Biochemist: What surface of the GTPase Era from Lactobacillus delbrueckii subsp. bulgaricus does this minibinder cover?

Structural biologist: A patch of helices, loops and strands, where hydrophobic side chains lie among lysines and arginines. The structures and binding effects are all computed, so experiments might show something different.

Biochemist: The target is: MGQTSKHKSGFVALVGRPNVGKSTLMNRLIGQKVAITSAKPQTTRNKISGIYTEDDMQVVFVDTPGIFKSHSDLDEYMDKASLSSLKDVDLVMFMVDAKEAGKGEEYVAGLLKDLDIPVFLVINKIDQVHPNELLPIIDSYQAVGKFAEFLPISARQGNGVDDLLKTLKDYLPEGPQYYASDEITDRPEYFVVAEMIREQILRLTDQEVPHSTAVWVDQMNQRINGKLQIDATIFVEKDGQKRIIIGQRGSMIKQIGMRSRKEIENLLGEKVNLKLWVKVRRDWRQDPAFLKSIGYDKKEL

The 74-residue binder starts as: MTFLEKIALMKRLLREAEALPDEEAYDVADALTQRFIHLIFDTDDPEVEEEAAQFDAMYNDLMEKKGFYNDKWR

Computed backbone of the complex, before any changes:
Amino acid sequence: MGQTSKHKSGFVALVGRPNVGKSTLMNRLIGQKVAITSAKPQTTRNKISGIYTEDDMQVVFVDTPGIFKSHSDLDEYMDKASLSSLKDVDLVMFMVDAKEAGKGEEYVAGLLKDLDIPVFLVINKIDQVHPNELLPIIDSYQAVGKFAEFLPISARQGNGVDDLLKTLKDYLPEGPQYYASDEITDRPEYFVVAEMIREQILRLTDQEVPHSTAVWVDQMNQRINGKLQIDATIFVEKDGQKRIIIGQRGSMIKQIGMRSRKEIENLLGEKVNLKLWVKVRRDWRQDPAFLKSIGYDKKEL
Amino acid sequence: MTFLEKIALMKRLLREAEALPDEEAYDVADALTQRFIHLIFDTDDPEVEEEAAQFDAMYNDLMEKKGFYNDKWR
């Protein structure tokens, strides 16, 4: 009986630093009724990161690569190009870390302030701060940005995630279910796994390979001997950085792989065989053609 | 082939790559390093780790000798 005229559907951009917990949130949502297929994005020019579907709401999460840049004149150019990815979205979720605030977050908050669509401030990792610290954090972001809602969450523990979903429903427009359950892509899991690997790299290398590292999941759609096969590529800008990632006697890459596999298995609930590649792509952060190629023609990498 | 036999072959190929033109030597070293990464993921064998240390040293020697850690080599 009649859900079609009251159904909410919208495109939501999830914006935030690579280590803010975007992948953790997406994986938790996957466990809450996200259907994933290899469907092509037919109603938006942005890459679809994941689709959350429930009886009367569908949220299509889209990828917004490159918004967090701060190191050069080309970073300003990339920031403007990244904002164009927001033309087709109904809402922006700006994710920040409860314990870490910086000039990059203030800059992005300022860019988002001029949008004609709702922006949610999603404050993640509240399990790592005292509750008395939340109001000052909210106040500090209110001073630099314009936000429709403030949503304290712990993506890891799940606190506040149900409230986030309920609030999203209030802001999403009426619309049909844009993607059938059998057309939904696996990209939320690809994104979560890539970010989990990148997080281990940042932790283990003590920021010696700072924001010049990207991780891309090449495939994770096969199971062999009961193990999910995951192929991922770590991109760095220089051979010296590749050396740091591999480490003496291969010790660093082995630690990265082992810790990543363990976290991925805990998150997905199944055994994983993880294969990693490390490739040098000089100045990939400042190469628009390369950035487009990993969104369009990944087969040849 | 065993892990030890694979590493032995990789060390030989890396040594032979020194005589190649720089772009080809780099590509061989890169491919061998990728295979090395995959080999060390699923083993804790101390003998394999000892051979891995030798491969790692040979790889570094090649990269330094050819100047491949300097971005301007190509």

How do they meet?

Structural biologist: The binder's second helix lies against target I246, I253 and the strand around L276. Its third helix and loops offer acidic groups to target R243, K254 and K238.

Biochemist: What's the verdict on binder substitution F68Y: tighter, looser or the same?

Structural biologist: Far looser, by prediction. F68 only grazes target D239 and R282, and the variant has no reliable docked structure. Such marginal contacts don't explain the drop.

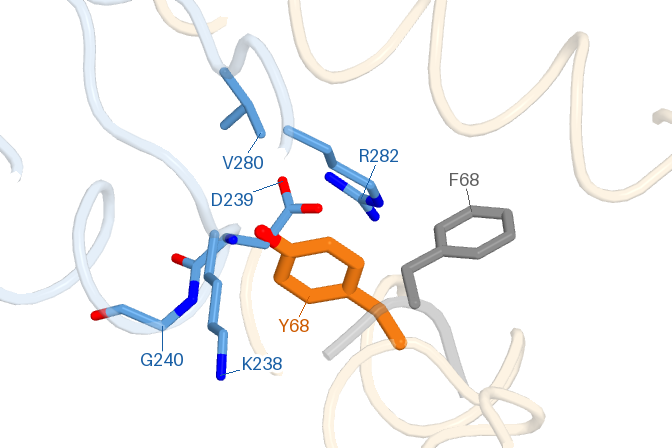
F68Y overlaid on the earlier pose near target D239 and R282, with the old side chain gray, the new one orange and target residues blue. Here and below, any dashes link polar atoms that lie close in one sampled model; the discussion ignores those that don't recur across predictions.

Biochemist: Is F41G predicted to be a better binder?

Structural biologist: No, much worse, with no dependable pose. F41 rests on target I253, K254, G257 and L276. Glycine removes that hydrophobic bulk and may also destabilize the helix.

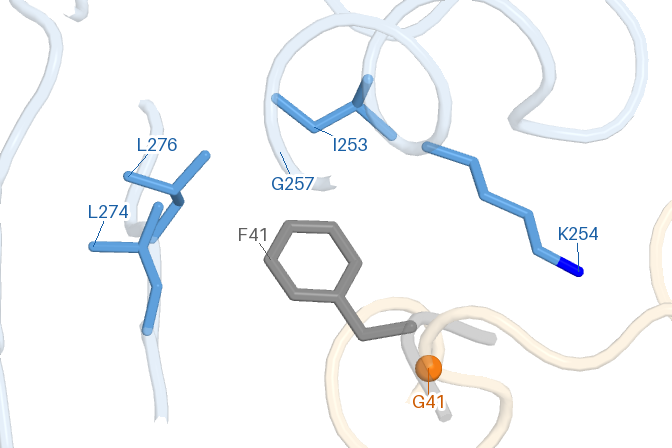
F41G overlaid on the earlier pose, beside target I253, K254 and L276.

Biochemist: What happens to affinity with D42N?

Structural biologist: Predicted affinity falls. Neither the aspartate nor its neutral replacement touches the target consistently, so the contacts offer no explanation.

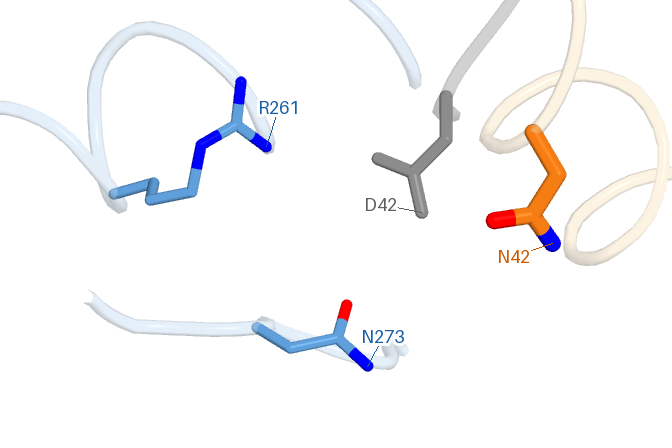
D42N with target R261 and N273.

Biochemist: Does R74I impair binding?

Structural biologist: Yes, in the prediction. Both residues merely brush target R282. Elsewhere, binder E49 loses its salt bridge to target K254, though the link is unclear.

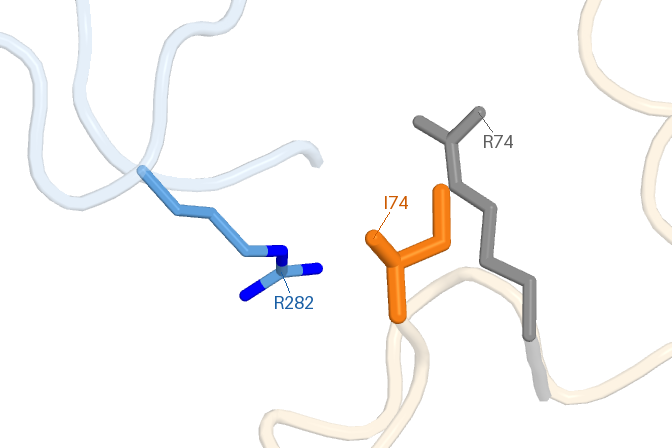
R74I with target R282.

Biochemist: Which way does T33I go?

Structural biologist: Tighter, as modelled, and it becomes the parent sequence. Both side chains only skim target K242 and I246, but isoleucine plausibly suits the nonpolar I246 better and favors a helix more. The gain comes despite binder F36, F41 and E49 losing contact with target G250, L276 and K254, respectively.

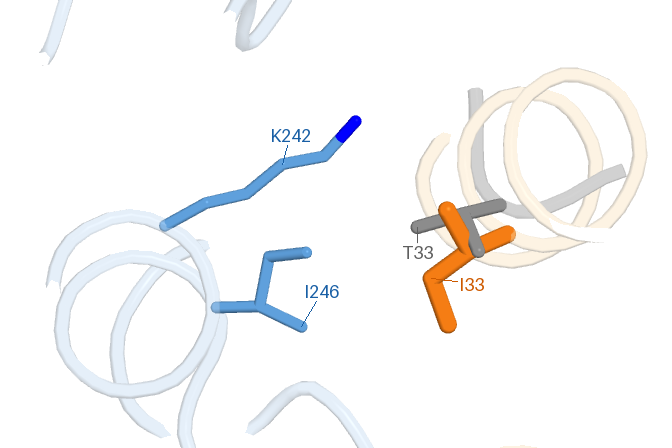
T33I with target K242 and I246.

Biochemist: Does L39I make a better binder?

Structural biologist: Yes, predicted better, so it joins the parent sequence. Neither residue has a lasting target contact. Those lost contacts of F36, F41 and E49 return, while binder T43 loses its backbone hydrogen bond to target K254. The effect may come from how the helix sits.

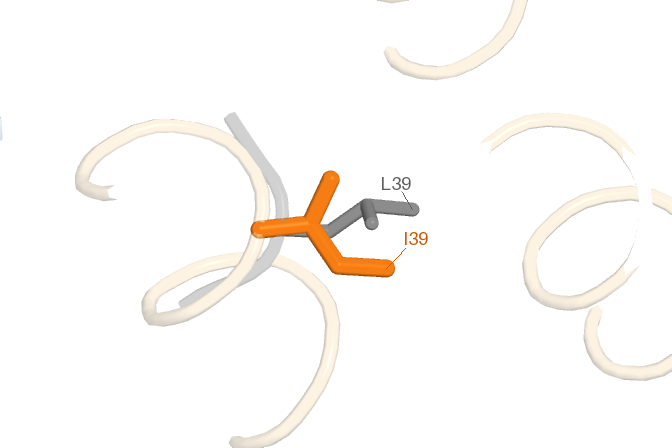
L39I, with no target residue close enough to draw.

Biochemist: How does affinity respond to I33Y?

Structural biologist: Computed affinity falls sharply. Tyrosine leans on target I246, which isoleucine only skims, and target R243 swaps its salt bridge from binder D56 to E64. The ring may be too bulky here, shifting the interface.

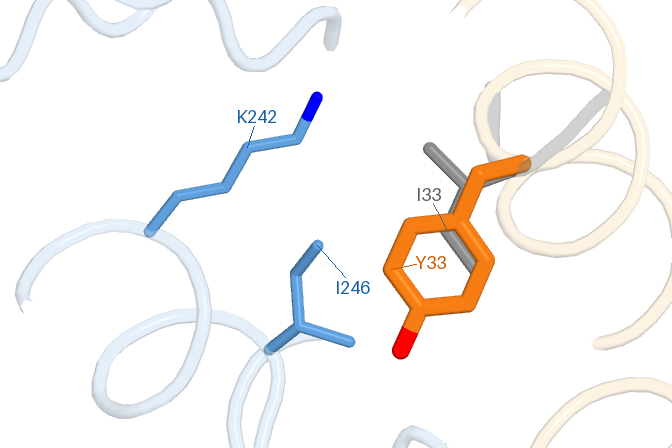
I33Y near target K242 and I246, with the old binder overlaid on the new pose.

Biochemist: Is N60D harmful to binding?

Structural biologist: No, predicted binding is about unchanged, so the parent keeps N60. Asparagine hardly reaches target R243, whereas aspartate rests against it and forms a salt bridge. That pairing may only repay the cost of shedding water.

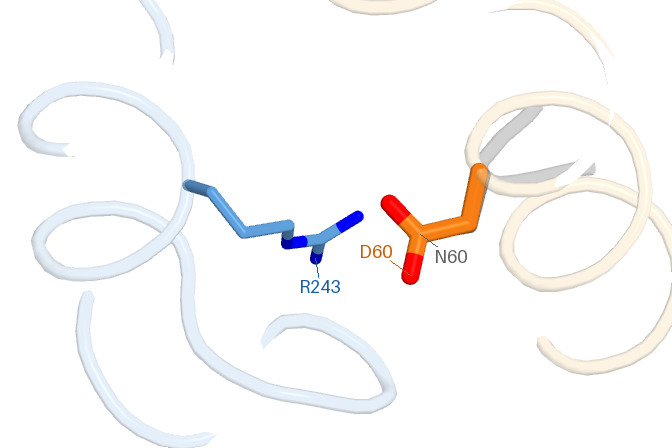
N60D with target R243.

Biochemist: Tighter, looser or the same with F41M?

Structural biologist: Tighter, in the model, and it is carried forward. In this parent F41 contacts target I253, K254 and L276, while methionine keeps only L276. Binder I33 now settles on target I246 and T43 regains its hydrogen bond, although I40 leaves target G250. Given the glycine result, this site seems to need hydrophobic bulk, with a flexible chain perhaps seating the helix better than a ring.

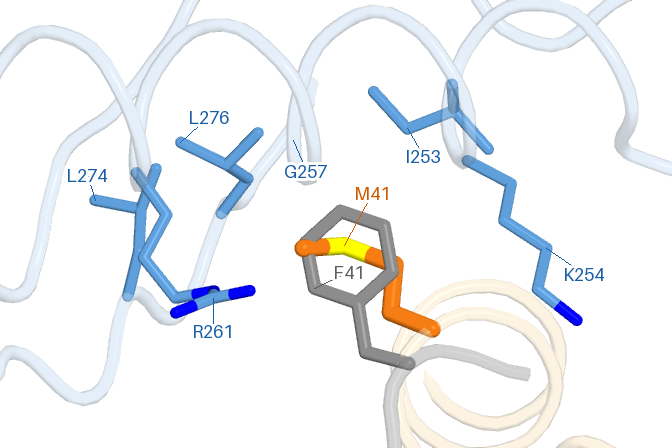
F41M with target I253, K254 and L276.

Biochemist: Is D71E an improvement?

Structural biologist: No, predicted comparable, so D71 stays. Both residues lie against target K238, and the longer glutamate adds a salt bridge. An ion pair between flexible side chains may be worth little.

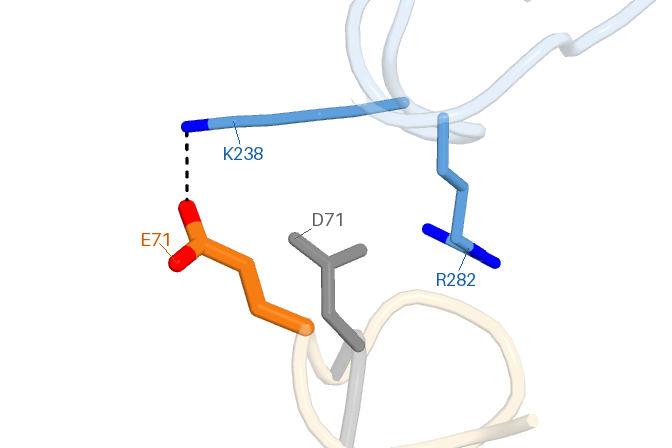
D71E with target K238 and R282.

Biochemist: What does I33K do to affinity?

Structural biologist: It is predicted to fall. Lysine still lies on target I246, but brings positive charge near target K242, probably a poor match. Binder D56 also loses its bonds to target R243 and R249, while E64 and D71 gain salt bridges.

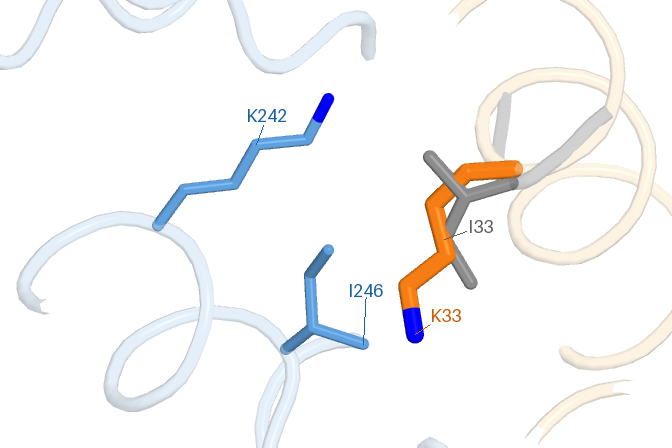
I33K with target K242 and I246.

Biochemist: Does I37F weaken binding?

Structural biologist: Yes, severely, in the prediction. Both residues contact target I246, I253 and V278, but binder Q34 loses its hydrogen bond to the target's L276 backbone. The ring probably crowds this hydrophobic site, and new contacts from binder I40 and D71 don't compensate.

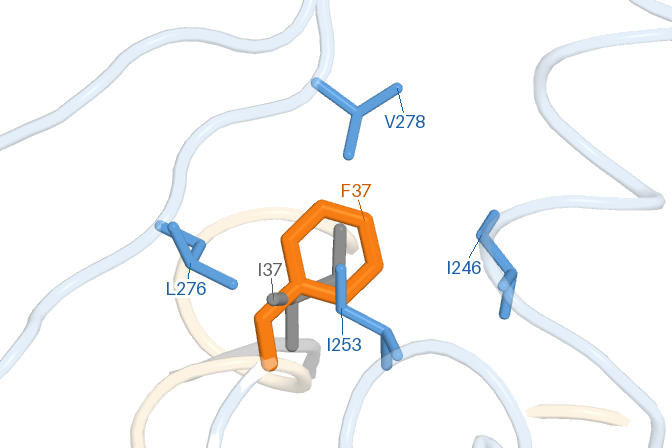
I37F with target I246, I253, L276 and V278.

Biochemist: What's the verdict on F68Y in the current parent?

Structural biologist: About the same predicted binding, so F68 stays. Either ring just grazes target D239. The earlier large loss apparently depends on the surrounding sequence or reflects an uncertain pose.

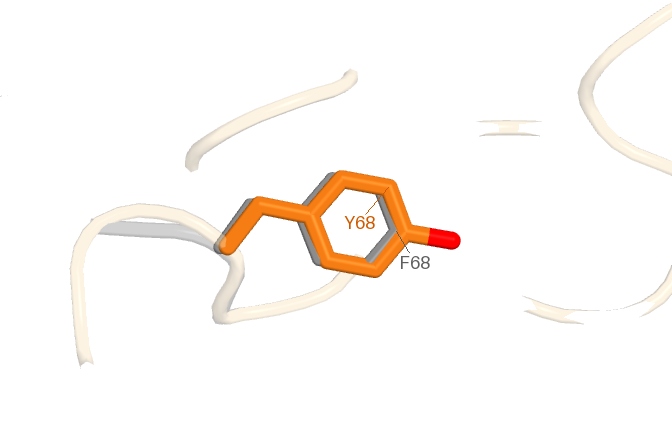
F68Y, with no target residue near enough to show.

Biochemist: Is D56L the better binder?

Structural biologist: No, predicted comparable, and it isn't kept. Aspartate forms a salt bridge with target R243 and a hydrogen bond to the R249 backbone. Leucine instead nestles against I246 and R249. Binder E64 takes over R243 and D71 pairs with target K238, while I37 loses target I253. These trades seem to balance.

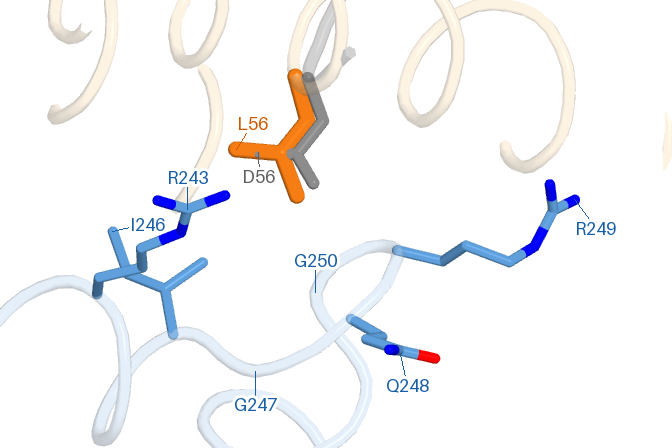
D56L with target R243, I246 and R249.

Biochemist: Where does affinity go with I40V?

Structural biologist: Computed affinity holds steady, so I40 remains. Both residues only lightly touch target R249, G250, I253 and K254, so one methyl group probably matters little. Binder F36 gains contact with R249, without evident benefit.

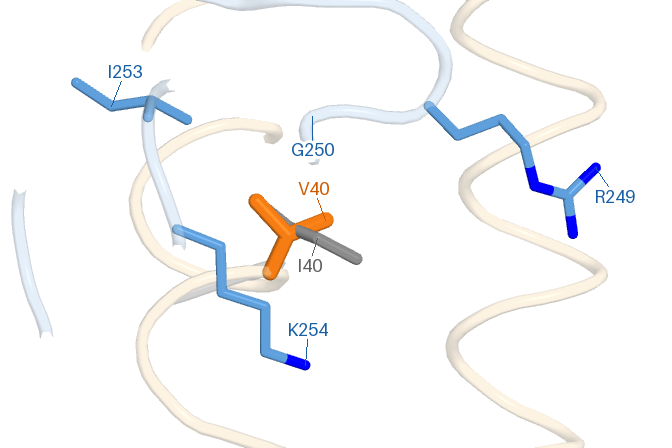
I40V with target R249, G250, I253 and K254.

Biochemist: Does Y69I impair binding?

Structural biologist: Yes, predicted binding suffers. Tyrosine lies against target D239 and R243, while isoleucine scarcely reaches D239 and G240. The long aromatic side chain likely covers this charged surface better.

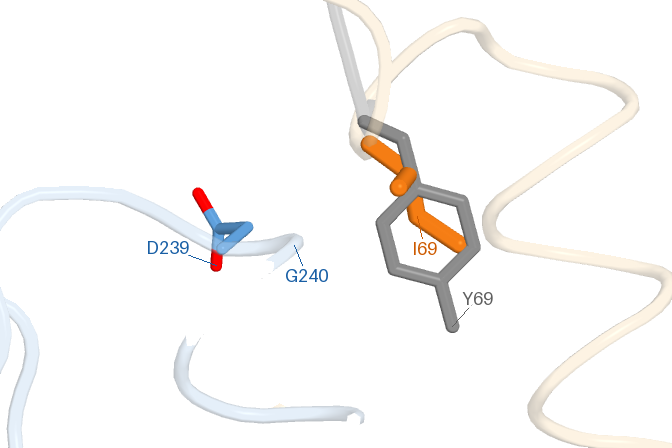
Y69I near target D239 and G240, with the old binder overlaid on the new pose.

Biochemist: And N60D in this parent: tighter, looser or the same?

Structural biologist: The same, by prediction, so N60 stays. Aspartate again turns a faint contact with target R243 into a salt bridge, perhaps a redundant one, since binder D56 already pairs with that arginine in the parent.

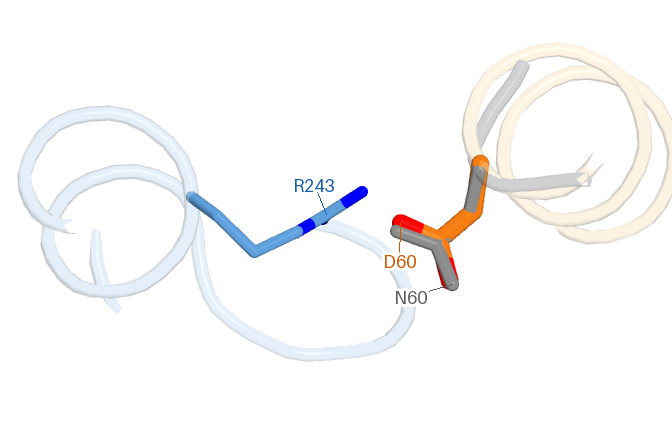
N60D with target R243.

Biochemist: Which design is best overall?

Structural biologist: T33I+L39I+F41M, predicted to bind far better than the starting design, with a confidently modelled interface.

Its sequence is: MTFLEKIALMKRLLREAEALPDEEAYDVADALIQRFIHIIMDTDDPEVEEEAAQFDAMYNDLMEKKGFYNDKWR

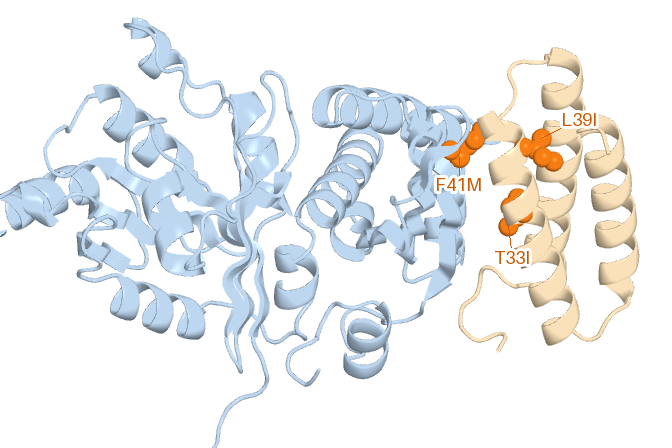
The final complex, with the target pale blue, the binder pale orange and the changed side chains as orange spheres.

Biochemist: What does this target want from a binder?

Structural biologist: The predictions favor well-fitted aliphatic side chains on the second helix: I33 on target I246, I37 against I246, I253 and V278, and M41 on L276. They also favor I39, away from the target, and Y69 over target D239 and R243.

Binder Q34 and H38 hydrogen-bond to the target strand's backbone, while D30, D44, E49, E50 and D56 pair with the basic rim. Of these, only D56 is varied, and leucine serves about as well. Extra salt bridges from positions 60 and 71 bring no predicted gain.

The predictions argue against large rings at 33 or 37, lysine at 33, glycine at 41 and isoleucine at 69, and favor keeping D42 and R74. Here, shape fit appears to matter more than added contacts.